A tyrosine near the start of a helix stands out in this site on 30S ribosomal protein S21 from Alphaproteobacteria. The binder, a nanobody, lies along that helix and reaches the neighboring strands with its CDR3.

Target sequence: MSIVFKQDPYTIAMVMDLVKAEKKKALSMREWKHRLAGYGYAIKDTDQGMVLETLPHRVAICTLPEQLSH

Starting nanobody: EVQLVESGGGVVQPGGSLRLSCAASGFTSEFYVYYWYRQAAGIERELIASISRGGTTNYADSVKGRFTISRDNSENTMYLQMNSLRAEDTGLYYCVKRELERRRGGLPGYTDHWGQGTLVTVSS

Modelled complex:
């Protein structure tokens, strides 16, 4: 098992593909968050935008592009 | 299980070109990234290029402008176009596919699948 939490841009690109694909499948923000949790990720709303986090410890990975925020 | 087979390595003169291929077979995840690594004798393995399923590419400074990573429409074969080859590009080139996994032990994770490598020799 490799540690995914260390801001690896190559792995982040893969995870962003997941985030985008699951958003297209989801009918709501709640469903989108549920789908991401199945892979071990969460989204946190902040004043600076939405932040992608790893579960269960909610370690921040990156900020999501604006076009993914509703 | 995912299997990767590299091909296209060989002997080439400085300034020449080669195109490496990496054919993937077996059961795969929906989300992944392909890497090329290379290793010369006595040197640590170097990550030189990557491409995600979504098409995002990254390159090491040592190969930027000379190497291009790509994949075919089927997404089963990944390529590395190597131009303007130099002696320091000599080494064993590995294709790696990193696949995203569902939660395991409460943590997100991934699995790496490695090919056996294809040798590139740049010499006159």
């Amino acid at each position: 098992m490799s540690i995914v939490f260390k801001q690896d841009p190559y792995t982040i690109a893969m995870v962003m593909d997941l985030v985008k694909a699951e958003k297209k499948k989801a009918l709501s923000m709640r469903e989108w968050k549920h789908r991401l949790a199945g892979y071990g990720y969460a989204i946190k709303d902040t004043d600076q935008g939405m932040v992608l986090e790893t579960l269960p410890h909610r370690v921040a990975i990156c900020t999501l592009p604006e076009q993914l925020s509703h | 299980e995912v299997q990767l087979v590299e091909s296209g390595g060989g002997v080439v003169q400085p300034g020449g070109s080669l195109r490496l291929s990496c054919a993937a077979s077996g059961f795969t995840s929906e989300f992944y990234v392909y890497y090329w690594y290379r290793q010369a004798a006595g040197i640590e393995r170097e990550l030189i290029a990557s491409i995600s399923r979504g098409g995002t590419t990254n390159y090491a400074d040592s190969v930027k402008g000379r190497f291009t990573i790509s994949r075919d429409n089927s997404e089963n074969t990944m390529y590395l176009q190597m131009n303007s080859l130099r002696a320091e590009d000599t080494g064993l080139y590995y294709c790696v596919k990193r696949e995203l996994e569902r939660r395991r032990g409460g943590l997100p994770g991934y699995t790496d699948h490695w090919g056996q490598g294809t040798l590139v020799t740049v010499s006159s």

All structures and binding effects here are computed, and none has been tested experimentally. Numbering is sequential along each chain, with no antibody scheme.

The first design substitutes R98H in CDR3, and predicted affinity falls. The arginine forms a salt bridge with target D8, hydrogen-bonds to T11 and rests against M14, whereas the histidine variant cannot be placed reliably. A shorter, mostly neutral side chain probably cannot replace that charge pair.

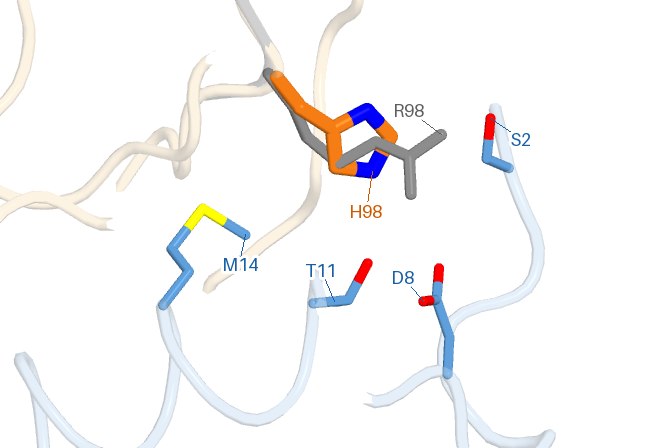
R98H overlaid on the earlier pose, with the old side chain gray, the new one orange, and target D8, T11 and M14 blue. Throughout, dashed lines are the polar contacts of just the one model drawn; the text follows the consensus of the predictions, so the two can differ.

With Y35L in CDR1, predicted affinity rises, making this the current lead. The binder's tyrosine lies against target Y10, which the leucine only grazes. Since contact diminishes, the gain may come from removing a poorly accommodated hydroxyl.

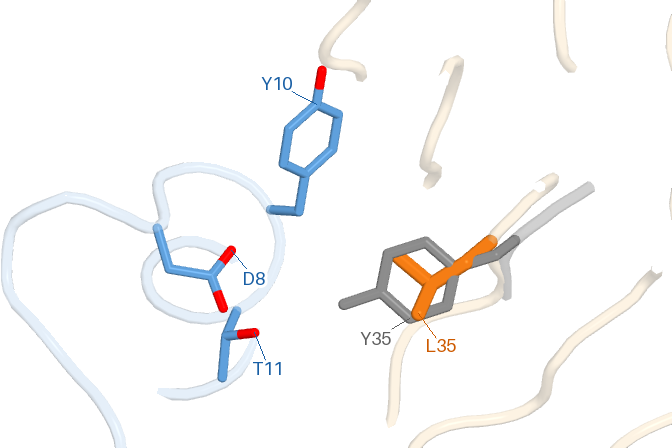
Y35L beside target D8, Y10 and T11.

F31K, also in CDR1, comes out far behind in the prediction. The phenylalanine covers D17, L18 and A21 on the target helix, and with lysine no dependable pose emerges. The largely nonpolar patch around L18 and A21 presumably suits a ring better than a charge.

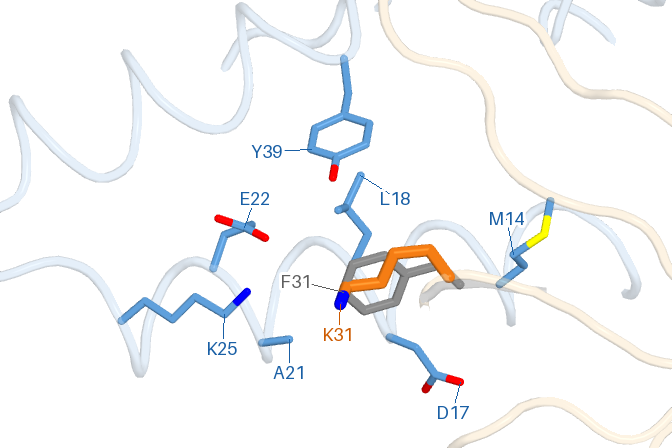
F31K with target D17, L18 and A21.

Predicted affinity is lower with P108Y in CDR3. The proline fits against target G40, Y41 and T54, of which tyrosine keeps only T54. Binder L100 and R103 also leave target Y39, suggesting that the loop shifts.

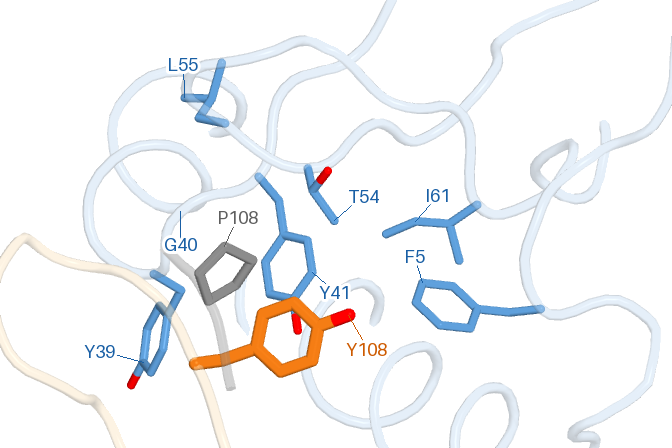
P108Y near target G40, Y41 and T54.

The F31V substitution decreases predicted affinity. Valine retains target L18 and picks up M14, but gives up D17 and A21. Hydrophobicity alone seems insufficient without the ring's reach along the helix.

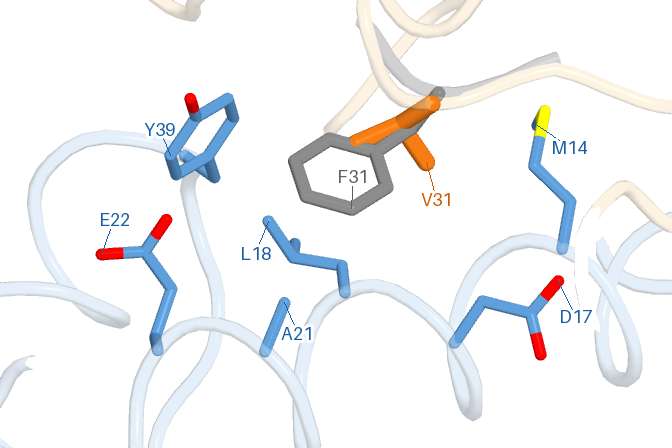
F31V facing target M14, D17, L18 and A21.

P108L is computed to be unfavorable. Leucine trades target G40, Y41 and T54 for F5, and binder L100 and R103 again lose target Y39. Two different replacements cause the same disturbance, so proline's constrained backbone probably helps shape CDR3.

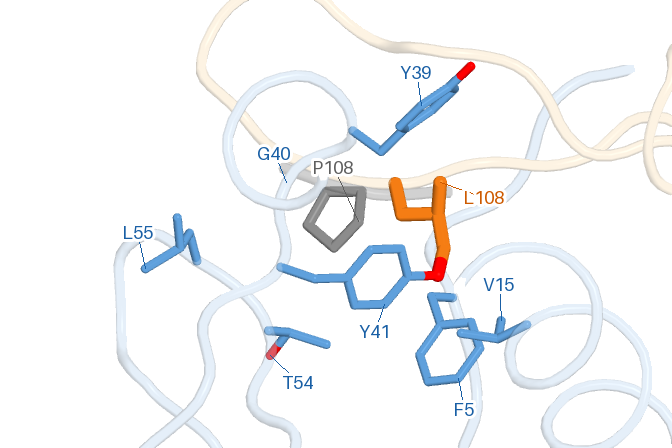
P108L among target F5, G40, Y41 and T54.

Y110I in CDR3 leaves predicted affinity about the same and is not kept. The side chain moves from target T11 to M14, while binder F31 gains target Y39 and binder L100 gains target Y41. These exchanges may simply balance.

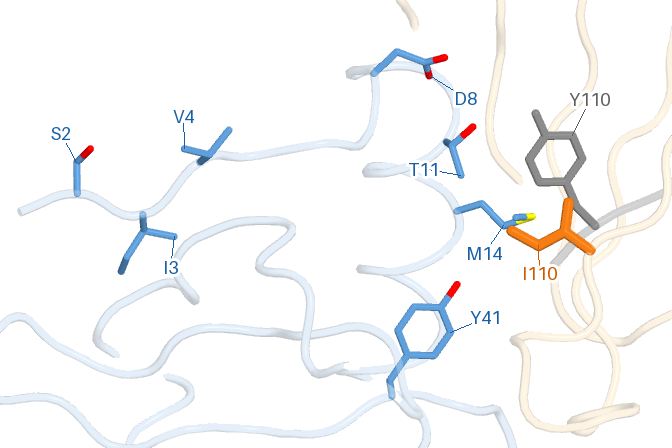
Y110I with target T11, M14 and Y41.

Pairing S52T in CDR2 with R103P in CDR3 raises predicted affinity, and both join Y35L in the current lead. Threonine preserves the hydrogen bond to target D17, although it and binder T56 lose touch with A13. Proline, lacking an amide hydrogen, forgoes the arginine's backbone bond to target G38 and sits against G40, Y41 and T54 instead of Y39, G40 and L55.

Binder R102 now bonds to the G38 backbone, P108 exchanges target G40 for T11, and L100 leaves Y39. A stiffer, reseated loop is a plausible explanation, but neither substitution is tested alone, so the credit is joint.

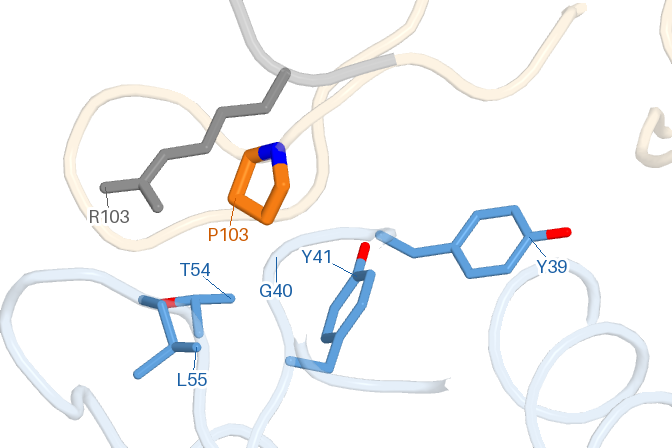
R103P near target G40, Y41 and T54, with the earlier binder overlaid on the new pose.

Predicted affinity falls with Y110F. Phenylalanine keeps target T11 and adds M14 and V15, and other CDR3 residues gain target Y39 and P56. However, binder R102 loses its bond to G38, R98 leaves M14, and P103 leaves G40. Without its hydroxyl the ring may settle toward the helix at the expense of the rest of the loop.

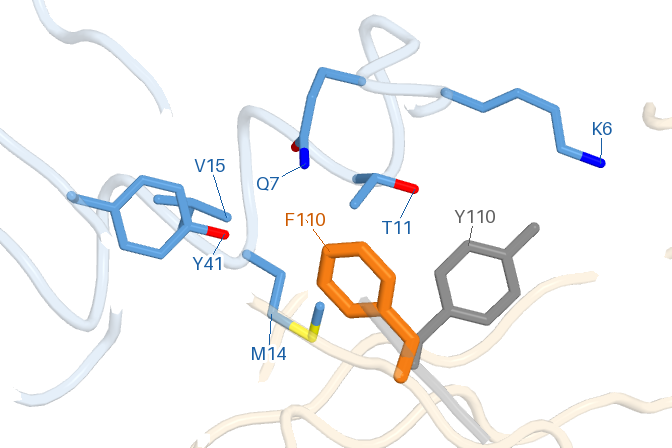
Y110F beside target T11, M14 and V15.

T52Q makes little difference to predicted affinity, so threonine stays. Glutamine replaces the hydrogen bond to target D17 with contact on A13, which suggests that this bond is dispensable.

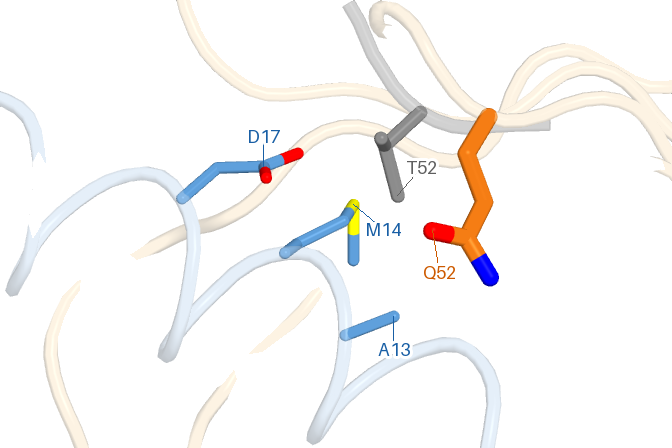
T52Q with target A13, M14 and D17.

When P103Y and P108R are combined, predicted affinity falls steeply. Y103 recovers the backbone bond to target G38 and lies against Y39, G40 and L55, much as the original arginine does, while binder R102 loses its own bond to G38. R108 abandons the proline's current partners, target T11, V15 and I61, for Y41, T54 and hydrogen bonds to the backbone of G40 and L55. Removing both prolines may loosen the loop more than the new bonds can repay, though the two effects cannot be separated.

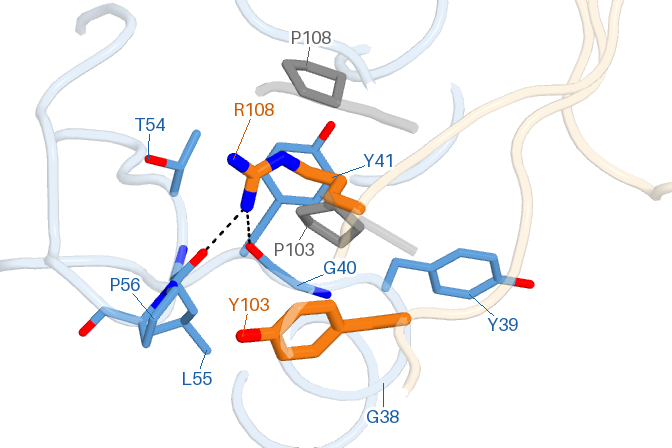
P103Y and P108R near target G38, G40, Y41 and L55, with the earlier binder overlaid on the new pose.

The design carrying F31S and L35A comes out behind in the prediction. Serine bonds to the backbone of target M14 and keeps L18, but loses the ring's contacts with D17, A21 and Y39. Alanine scarcely reaches target Y10, which leucine touches in the current lead. The result agrees with the other replacements of F31, although either substitution could contribute.

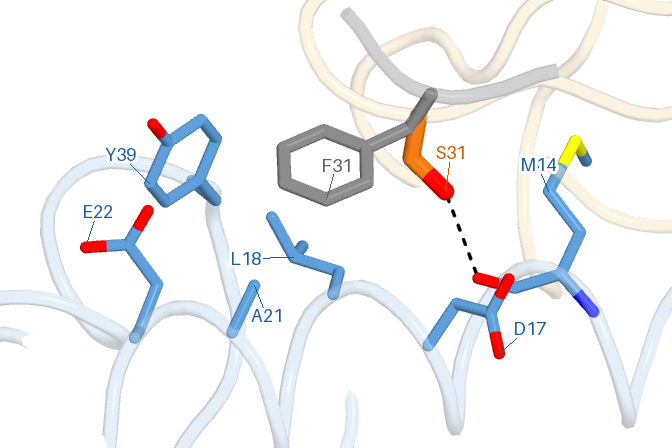
F31S facing target M14, D17, L18, A21 and Y39.

R98N gives a much lower predicted affinity. In place of the arginine's salt bridge to target D8 and contact with M14, there is no trustworthy pose. As with histidine, the likely problem is the loss of both length and positive charge.

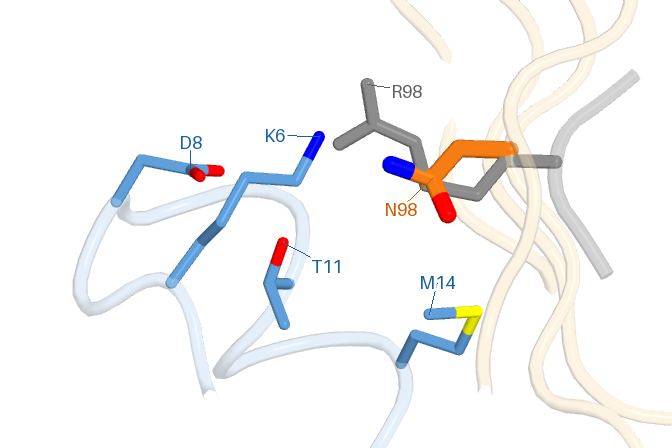
R98N with target D8, T11 and M14.

Predicted affinity is essentially unchanged by L35V, and leucine is retained. Valine makes no consistent contact with the target, so the leucine's touch on Y10 appears to be worth little.

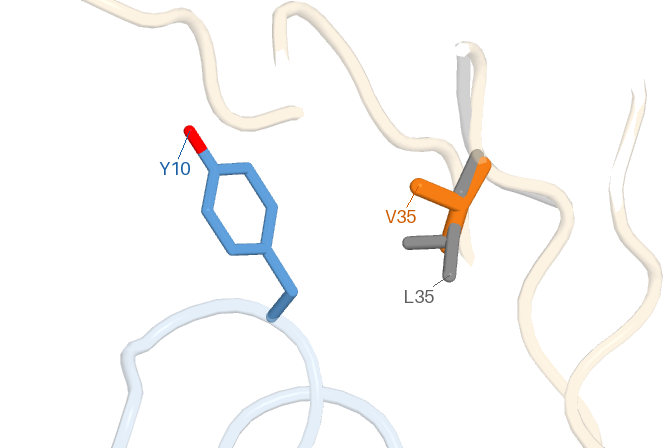
L35V beside target Y10.

With L35F, predicted affinity increases, and this design becomes the current lead. Both side chains meet target Y10, so the contact partner alone does not explain the gain. Phenylalanine probably offers a broader aromatic surface than leucine or valine, without the starting tyrosine's hydroxyl.

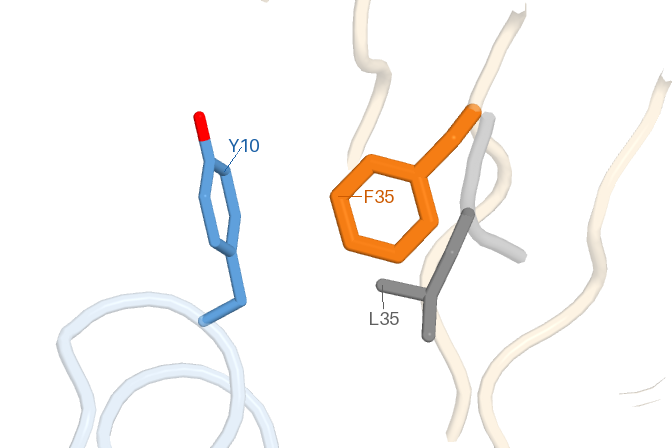
L35F beside target Y10.

Together, F35Y and Y110L are computed to be strongly unfavorable. In the current lead, F35 meets target Y10, while Y110 lies against V4 and T11 and pairs its backbone with that of V4. The variant has no reliable pose to compare. Restoring the hydroxyl at 35 and removing the ring at 110 could each matter, though isoleucine at 110 is tolerated in an earlier background.

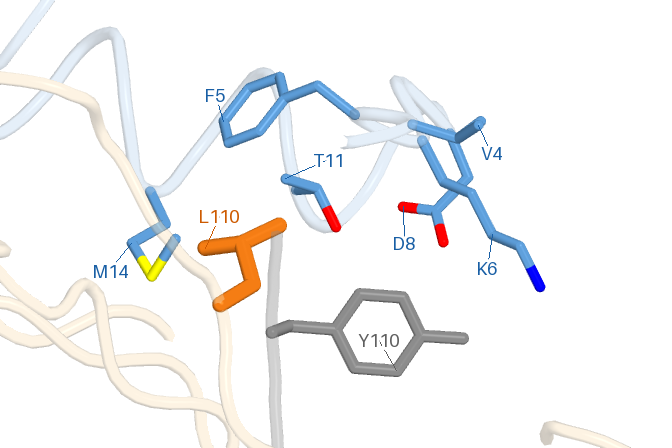
Y110L near target V4, F5 and T11.

The best design overall carries Y35F, S52T and R103P. Its predicted affinity is far higher than that of the starting nanobody, and its interface is modeled with moderate confidence.

Final sequence: EVQLVESGGGVVQPGGSLRLSCAASGFTSEFYVYFWYRQAAGIERELIASITRGGTTNYADSVKGRFTISRDNSENTMYLQMNSLRAEDTGLYYCVKRELERPRGGLPGYTDHWGQGTLVTVSS

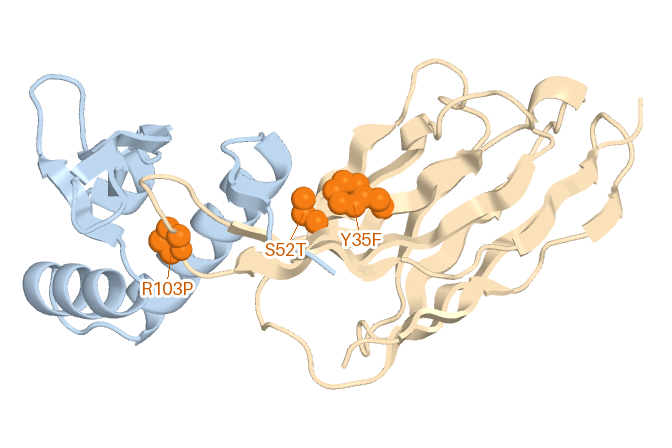
The whole final complex, with the target pale blue, the binder pale orange, and the Y35F, S52T and R103P side chains as orange spheres.

Along the target helix, the predictions favor a nonpolar, aromatic binder surface. Phenylalanine does best at 35, where it joins V33, L47 and S50 around target Y10, and at 31, where it spans target D17, L18 and A21. Between them, binder L100, never varied here, covers target M14, V15 and L18. Position 98 calls for arginine, with the charge and length to reach target D8, while position 52 accepts either threonine or glutamine.

In CDR3, the predictions favor proline at 108 and, in company with T52, proline at 103 against target G40, Y41 and T54. Nothing tried at 110 improves on tyrosine beside target V4 and T11. The changes to avoid are smaller or charged residues at 31, shorter neutral ones at 98, tyrosine at 35, phenylalanine at 110, and bulky replacements for the loop's prolines, even when they offer new hydrogen bonds.